Redesigning a minibinder against a bacterial nucleotidyltransferase domain-containing protein

Target sequence: MDDTYIYSLAEEIKRKFNPEKIILFGSYAYGTPGEDSDIDLLVIMDTDLSVKEQAFLIRRELNSSIPIDILVKTPGEIEERFKLGDFFIKKIIEKGIVL

Starting binder, 94 residues: SLIDLLLEKFEDFLKSLGLSEEQVKLAAMKLEGVLEYLYYDPNAPQMTEEEIKKLVEDFFEEMVKKSGLFTEEEYNKIVKNAIEAAIYFVKNNQ

Predicted complex (target, then binder):
């Protein structure tokens, strides 16, 4: 996977949705991606939509030749889950790549 | 999605136990974290039921230690149901 491509996806999301932060996680961030691996992006932003609707909207706006998985969570939810010891969220924050 | 279906069923179960909105939210957040962890872990399809059980127990242990919102009986019922959901997810997430 070319890092330039991943950064271009992040820049498009930043332009269109103005998130607080985008974090690359999963095999592209801390593993060994295979041919079937998705690009996994955590998009931290406030939204008036449900987070699932917001993720759908973001994915719809991206033209990607590689499968992308968009996970949206609000800053409040990230803080809450971190305090509760959510292993998934903690790993992303601690080992993910901020884009 | 399968995660959404399982969370909806889990929340319905929690409400049937008479749990408050706060209790339902906290327990559902923990199950969601487990299912998201399993979804993004490429080794999840090879996990045994015992490994899945341990994972769920580890995720939920922090809830009891931090919240104080659940009796031991409530916690045991919640965790048992969450384990069943996680096992189902691993077997059916394709």
């Amino acid at each position: 996977m070319d890092d330039t491509y991943i950064y271009s996806l992040a820049e498009e999301i930043k332009r269109k949705f103005n998130p607080e932060k985008i974090i690359l996680f999963g095999s592209y961030a801390y593993g060994t991606p295979g041919e079937d691996s998705d690009i996994d992006l955590l998009v931290i932003m406030d939204t008036d939509l449900s987070v699932k609707e917001q993720a759908f909207l973001i994915r719809r706006e991206l033209n990607s030749s590689i499968p992308i998985d968009i996970l949206v969570k609000t800053p409040g939810e990230i803080e809450e889950r971190f305090k509760l010891g959510d292993f998934f969220i903690k790993k992303i924050i601690e080992k993910g790549i901020v884009l | 999605s399968l995660i959404d279906l399982l969370l909806e069923k889990f929340e319905d179960f929690l409400k049937s136990l008479g749990l408050s909105e706060e209790q339902v939210k906290l327990a559902a957040m923990k199950l969601e974290g487990v299912l998201e962890y399993l979804y993004y872990d490429p080794n999840a399809p090879q996990m045994t039921e015992e490994e899945i059980k341990k994972l769920v127990e580890d995720f939920f242990e922090e809830m009891v230690k931090k919240s104080g919102l659940f009796t031991e009986e409530e916690y045991n019922k919640i965790v048992k149901n969450a384990i069943e959901a996680a096992i189902y997810f691993v077997k059916n997430n394709q």

The site on this nucleotidyltransferase domain-containing protein combines hydrophobic side chains (Phe25, Leu84, Phe87, Phe88) with charged ones (Lys52, Asp69, Lys73, Glu80, Arg81). The binder meets it mainly through helix 2, with help from helices 1 and 3. All structures and binding outcomes here are computed predictions, not measurements. Each mutant makes its substitutions in the best design so far, initially the starting binder.

Problem: Assess whether E36P damages predicted binding.

Solution: It does, severely. In helix 2, binder Glu36 forms a salt bridge with target Lys73 and rests against target Phe88. Proline removes the charge and probably distorts the helix, but the mutant cannot be placed reliably, so the cause remains an inference.

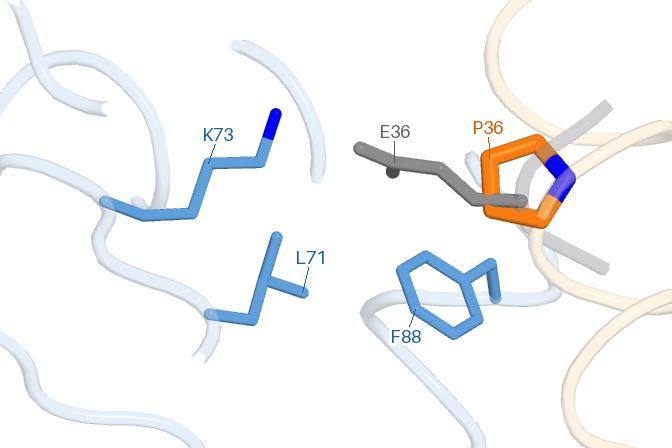
E36P, with the old side chain in gray, the new one in orange, and target Leu71, Lys73 and Phe88 in blue. These views use one predicted model apiece and draw its polar contacts as dashes; the discussion ignores those that don't recur across predictions.

Problem: Should G33D be avoided?

Solution: Yes, predicted binding drops sharply. Binder Gly33, in helix 2, grazes target Arg81, Asp86 and Phe88. With aspartate, no dependable complex emerges. The side chain may crowd this spot or repel target Asp86.

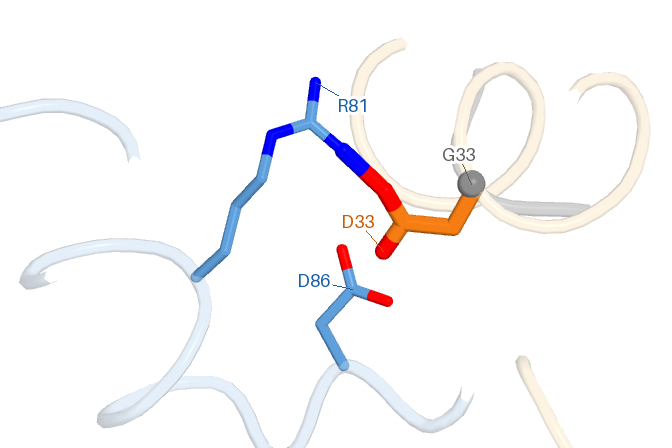
G33D beside target Arg81 and Asp86.

Problem: Does the mutant with K25Y and E62K gain or lose predicted affinity?

Solution: It loses a great deal. K25Y removes a helix 2 salt bridge to target Glu80, while E62K reverses a helix 3 charge near target Leu84 and Gly85. The mutant's placement is uncertain, and neither substitution can be blamed alone.

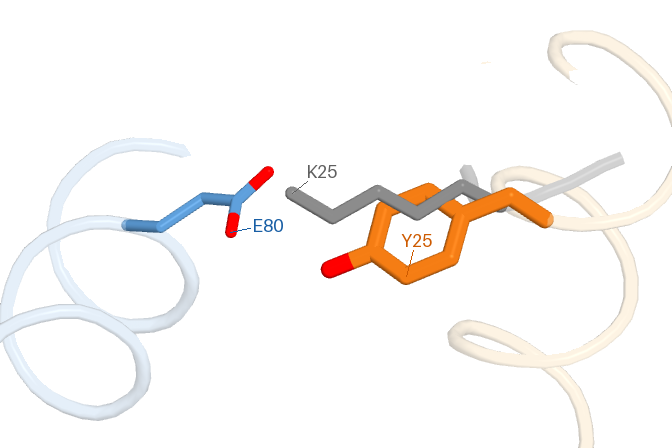
K25Y beside target Glu80.

Problem: If we introduce D4W and M29Y, should we expect the binder to improve?

Solution: No, expect a decline. In helix 1, binder Asp4 forms a salt bridge with target Lys52, which tryptophan only brushes. In helix 2, binder Tyr29 preserves methionine's contacts with target Glu80 and Arg81. The lost charge pair is a plausible cause, though it is not tested separately.

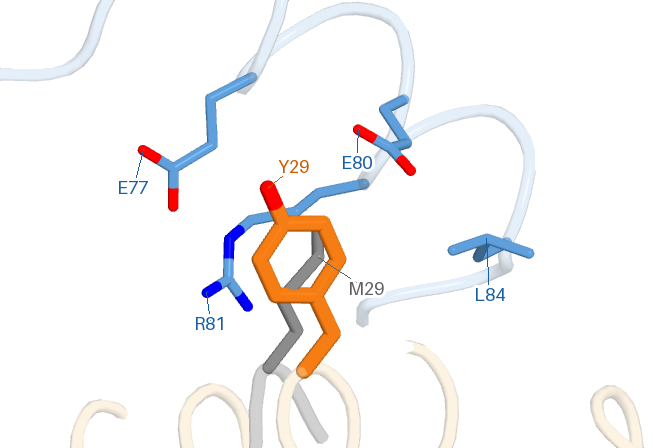
M29Y among target Glu77, Glu80, Arg81 and Leu84.

Problem: M29L with E36I: keep or toss?

Solution: Toss; modelled binding is far worse, with no trustworthy bound arrangement. Leucine may fit target Glu80 and Arg81 less well than flexible methionine, and isoleucine cannot replace the salt bridge to target Lys73. Either could matter.

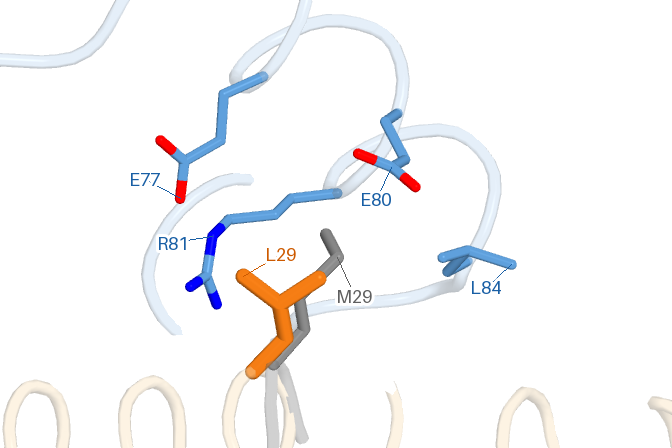
M29L among target Glu77, Glu80, Arg81 and Leu84.

Problem: Assess whether F59N harms predicted binding.

Solution: It doesn't; predicted binding improves greatly. In helix 3, binder Phe59 lies against target Phe87. Asparagine keeps that contact and adds a hydrogen bond to the same residue's backbone, which a phenyl ring cannot offer. Binder Leu55 also settles against target Phe87. These gains apparently outweigh the loss of binder Asp4's packing against target Lys52 and binder Tyr39's hydrogen bond to target Asp69. This becomes the best design so far.

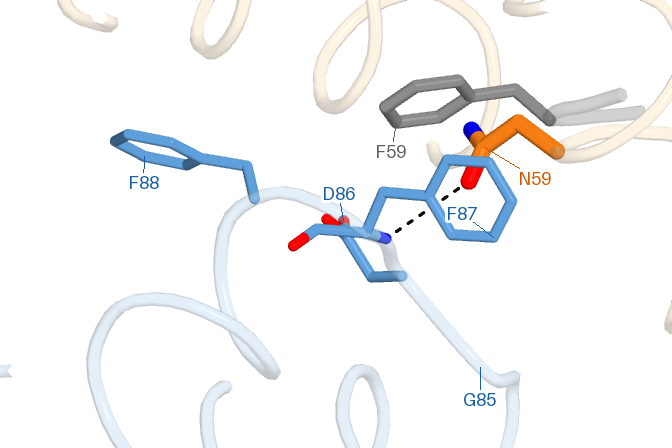
F59N beside target Gly85, Asp86, Phe87 and Phe88.

Problem: Should P42I be avoided?

Solution: Yes, computed binding falls steeply. Binder Pro42, in a loop, nestles against target Gly26, Ser27, Tyr30 and Gly31; isoleucine only skims target Ser27. Binder Asp41 also loses its salt bridge to target Lys91, suggesting that proline's rigid ring positions its neighbor too.

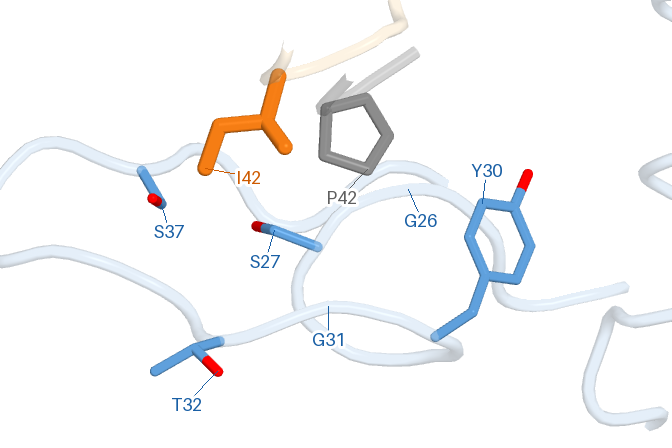
P42I near target Gly26, Ser27, Tyr30 and Gly31.

Problem: Tell me whether L55F with K65G gains or loses predicted affinity.

Solution: It gains. Both positions lie in helix 3. Binder Phe55 contacts target Phe87 as leucine does, perhaps with a better fit between rings, while binder position 65 has no lasting contact before or after. Target Arg81 trades its salt bridge from binder Glu32 to Glu36, and binder Met29 loses some contacts. The credit cannot be divided, and both substitutions carry forward.

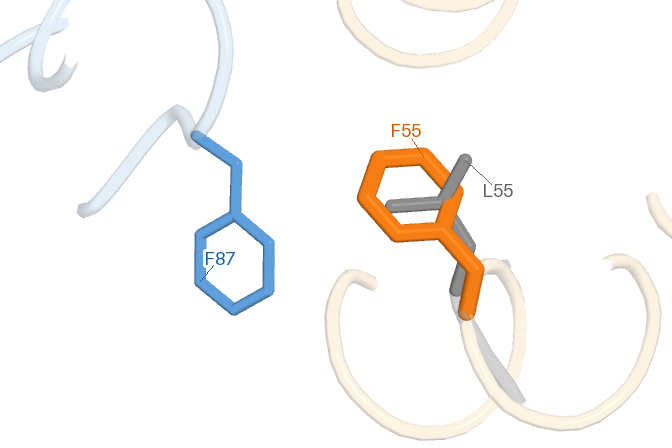
L55F beside target Phe87.

Problem: If we introduce G33A and Y39K, should we expect an improvement?

Solution: No, expect weaker binding. Binder Ala33 keeps glycine's glancing contacts, and binder Lys39, also in helix 2, gains a salt bridge to target Asp69. Elsewhere some contacts return while others vanish, including binder Tyr40's with target Leu71. These mixed changes do not explain the decline, but they show that a new salt bridge guarantees nothing.

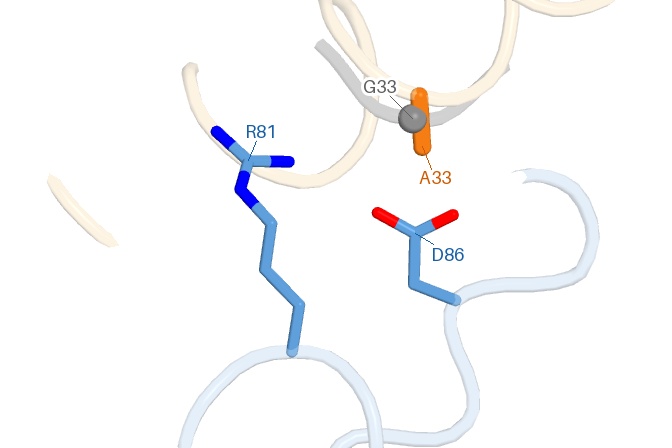
G33A beside target Arg81 and Asp86.

Problem: K30A with Y39A: keep or toss?

Solution: Keep; predicted binding improves. Binder Lys30 gives up a hydrogen bond to the backbone of target Gly85, and binder Tyr39 a faint contact with target Asp69. Neither helix 2 alanine engages the target steadily. However, binder Met29 and Asn59 regain hydrogen bonds to target Arg81 and Phe87 respectively, and binder Glu32 takes back the salt bridge to target Arg81. Trimming may let the binder seat better. Both substitutions join the best design so far.

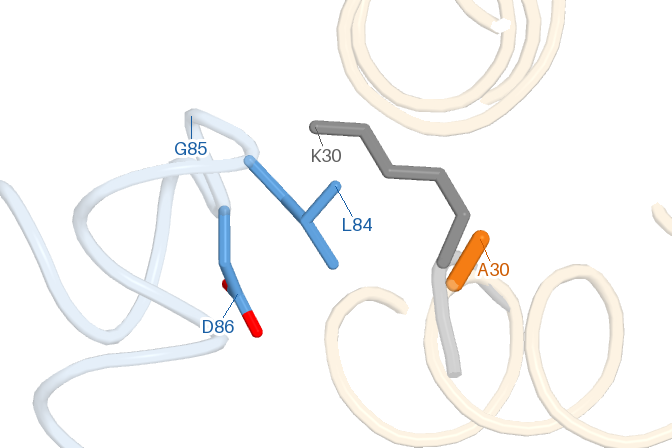
K30A near target Leu84, Gly85 and Asp86.

Problem: Assess whether I3M with G33S damages predicted binding.

Solution: It doesn't; the prediction is about the same. Binder position 3, in helix 1, makes no steady contact either way. Binder Ser33 adds a hydrogen bond to target Asp86, so a small polar side chain seems to fit where glycine sits. Neither substitution is kept.

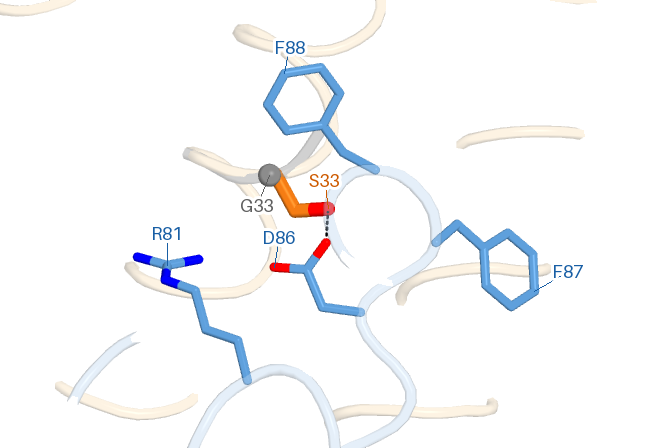
G33S among target Arg81, Asp86, Phe87 and Phe88.

Problem: Should S1K with Y40Q be avoided?

Solution: Yes, expected binding drops heavily. S1K loses only a light touch on target Lys52 at the binder's tip. In helix 2, binder Tyr40 presses against target Phe25, Asp69 and Phe88, and glutamine retains just the phenylalanines. The adjoining binder loop also loses contact with target Lys91 and Gly26. The aromatic ring may brace this region, although Y40Q is not tested alone.

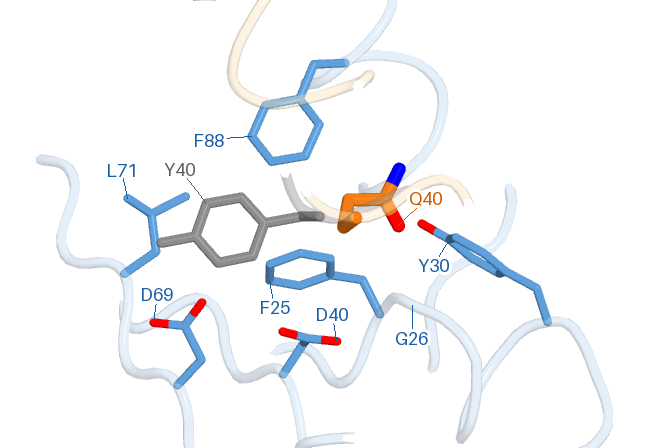
Y40Q among target Phe25, Asp40, Asp69, Leu71 and Phe88.

Problem: Does the mutant with L26I and P42K gain or lose predicted affinity?

Solution: It loses. In helix 2, binder Ile26 gives up leucine's hydrophobic contact with target Leu84. Binder Lys42 exchanges proline's snug fit for a hydrogen bond to the backbone of target Thr32, and binder Asp41 lets go of target Lys91. Either substitution could contribute.

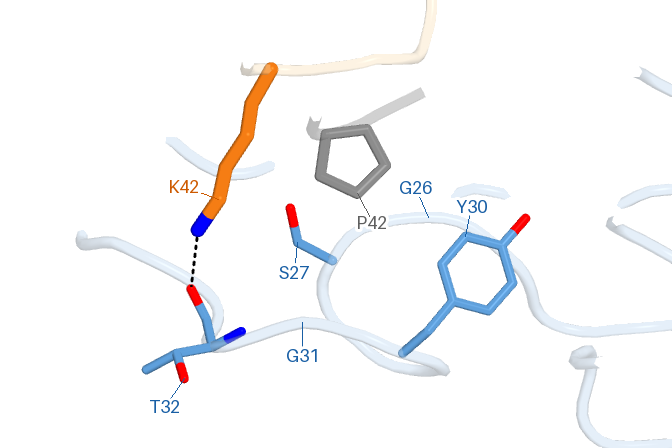
P42K near target Gly26, Ser27, Tyr30, Gly31 and Thr32.

Problem: If we introduce D41L and F55H, should we expect a better binder?

Solution: No, a decline is expected. Binder Leu41 loses aspartate's salt bridge and packing with target Lys91, and binder Pro42 slips away from target Gly26, Ser27 and Tyr30. Binder His55 still meets target Phe87. That points toward the loop as the cause, without clearing the histidine.

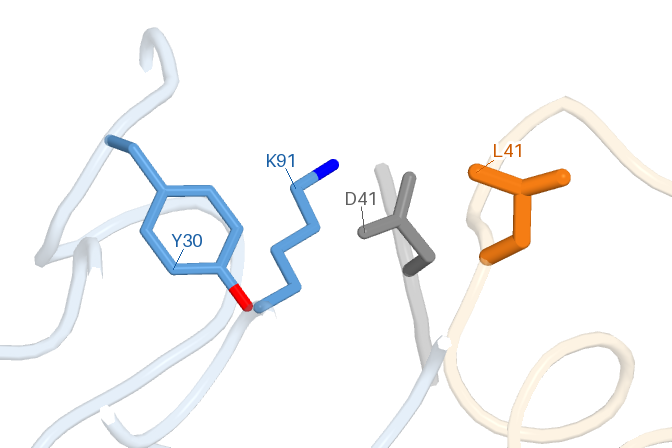
D41L beside target Tyr30 and Lys91.

Problem: G33S with P42E: keep or toss?

Solution: Toss; modelled binding worsens. Binder Ser33 again bonds to target Asp86, while binder Glu42 replaces proline's packing with a hydrogen bond to the backbone of target Thr32. Because G33S is tolerated alongside I3M, losing the proline is the likelier cause.

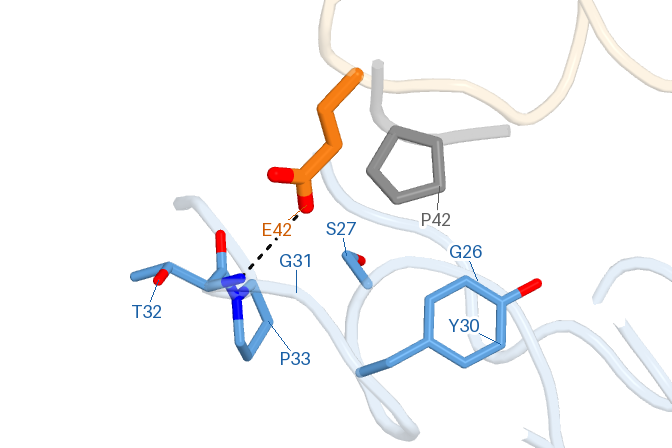
P42E near target Gly26, Ser27, Tyr30, Gly31 and Thr32.

Problem: Assess whether E62R weakens predicted binding.

Solution: It doesn't; the prediction holds roughly steady. Binder Glu62 leans on target Gly85 and Phe87, whereas arginine hydrogen bonds to that glycine's backbone. Target Phe87 loses packing from binder Asp58 and Asn59 but gains it from binder Tyr37. The changes seem to cancel, and glutamate stays.

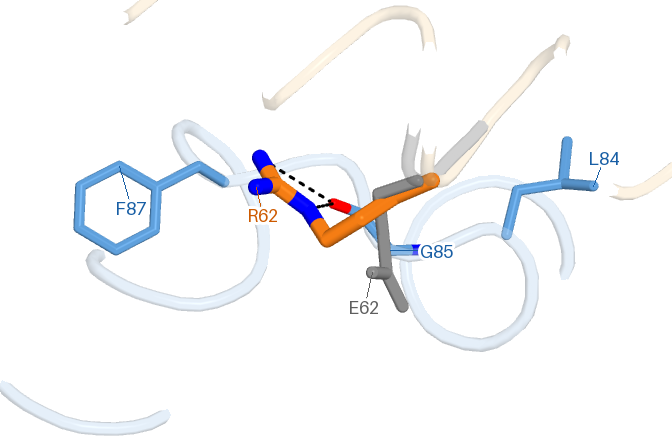
E62R beside target Leu84, Gly85 and Phe87.

Problem: Should E36V with P42V be avoided?

Solution: Yes, predicted binding is far poorer. Binder Val36 still reaches target Phe88 but cannot pair with target Lys73, and binder Val42 has no stable contact. Binder Asp41 parts from target Lys91, and binder Asn59 loses its hydrogen bond. Binder Glu32 picks up target Lys73, apparently too little to offset the combined losses.

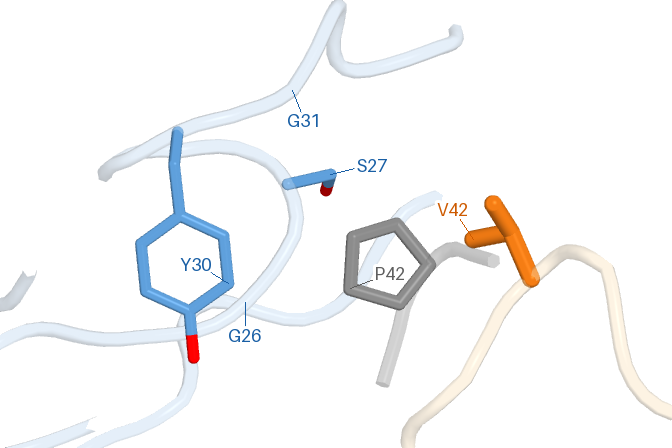
P42V near target Gly26, Ser27, Tyr30 and Gly31.

Problem: Tell me whether P42F gains or loses predicted affinity.

Solution: It loses. Binder Phe42 leaves proline's patch and merely grazes target Thr32, so hydrophobic bulk seems no substitute for proline's shape. New contacts from binder Tyr37 to target Lys91, and from binder Tyr40 to target Asp40 and Asp69, may explain why the decline is milder than with isoleucine.

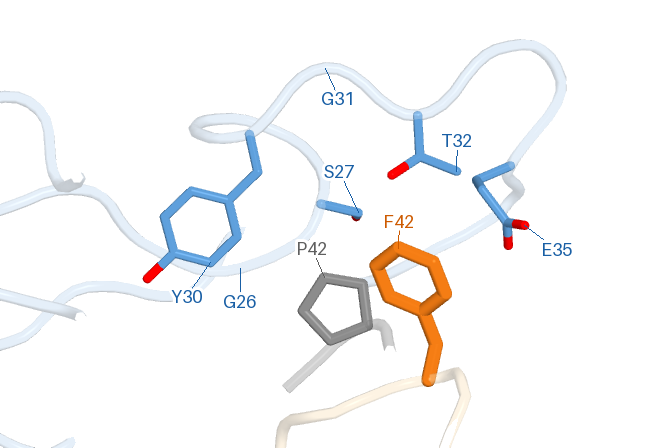
P42F near target Gly26, Ser27, Tyr30, Gly31 and Thr32.

The best design overall carries K30A, Y39A, L55F, F59N and K65G. It is predicted to bind far better than the starting binder, and its interface is modelled with confidence.

Final sequence: SLIDLLLEKFEDFLKSLGLSEEQVKLAAMALEGVLEYLAYDPNAPQMTEEEIKKFVEDNFEEMVGKSGLFTEEEYNKIVKNAIEAAIYFVKNNQ

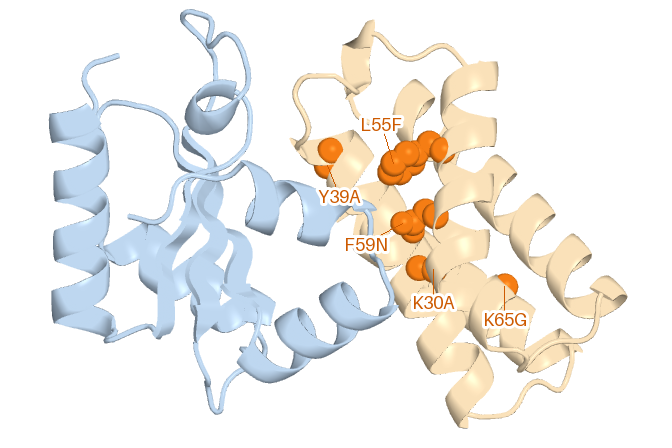
The final complex, with the target in pale blue, the binder in pale orange and the side chains that differ from the start as orange spheres.

Against this target, the predictions favor a helix 2 that matches charges and covers hydrophobic side chains. Binder Lys25, Glu32 and Glu36 pair with target Glu80, Arg81 and Lys73 respectively, supported from helix 1 by binder Asp4 on target Lys52. Binder Leu26 and Met29 cover target Leu84, while the aromatic binder Tyr37 and Tyr40 meet target Phe88.

Around target Phe87, the clearest preference is for asparagine at binder position 59, which both packs and bonds to the backbone. Binder Phe55 is favored together with Gly65, as is the pair of alanines at binder positions 30 and 39. In the binder's loop, the predictions favor proline at 42, fitted against target Gly26, Ser27, Tyr30 and Gly31, and aspartate at 41, facing target Lys91.

Binder position 33 is best left as glycine, with serine apparently tolerated and aspartate disfavored. The predictions also advise against replacing binder Pro42 or Glu36, since every mutant that does so fares worse, and, less certainly, against giving up the ring of binder Tyr40 or the salt bridges of binder Asp4, Lys25 and Asp41.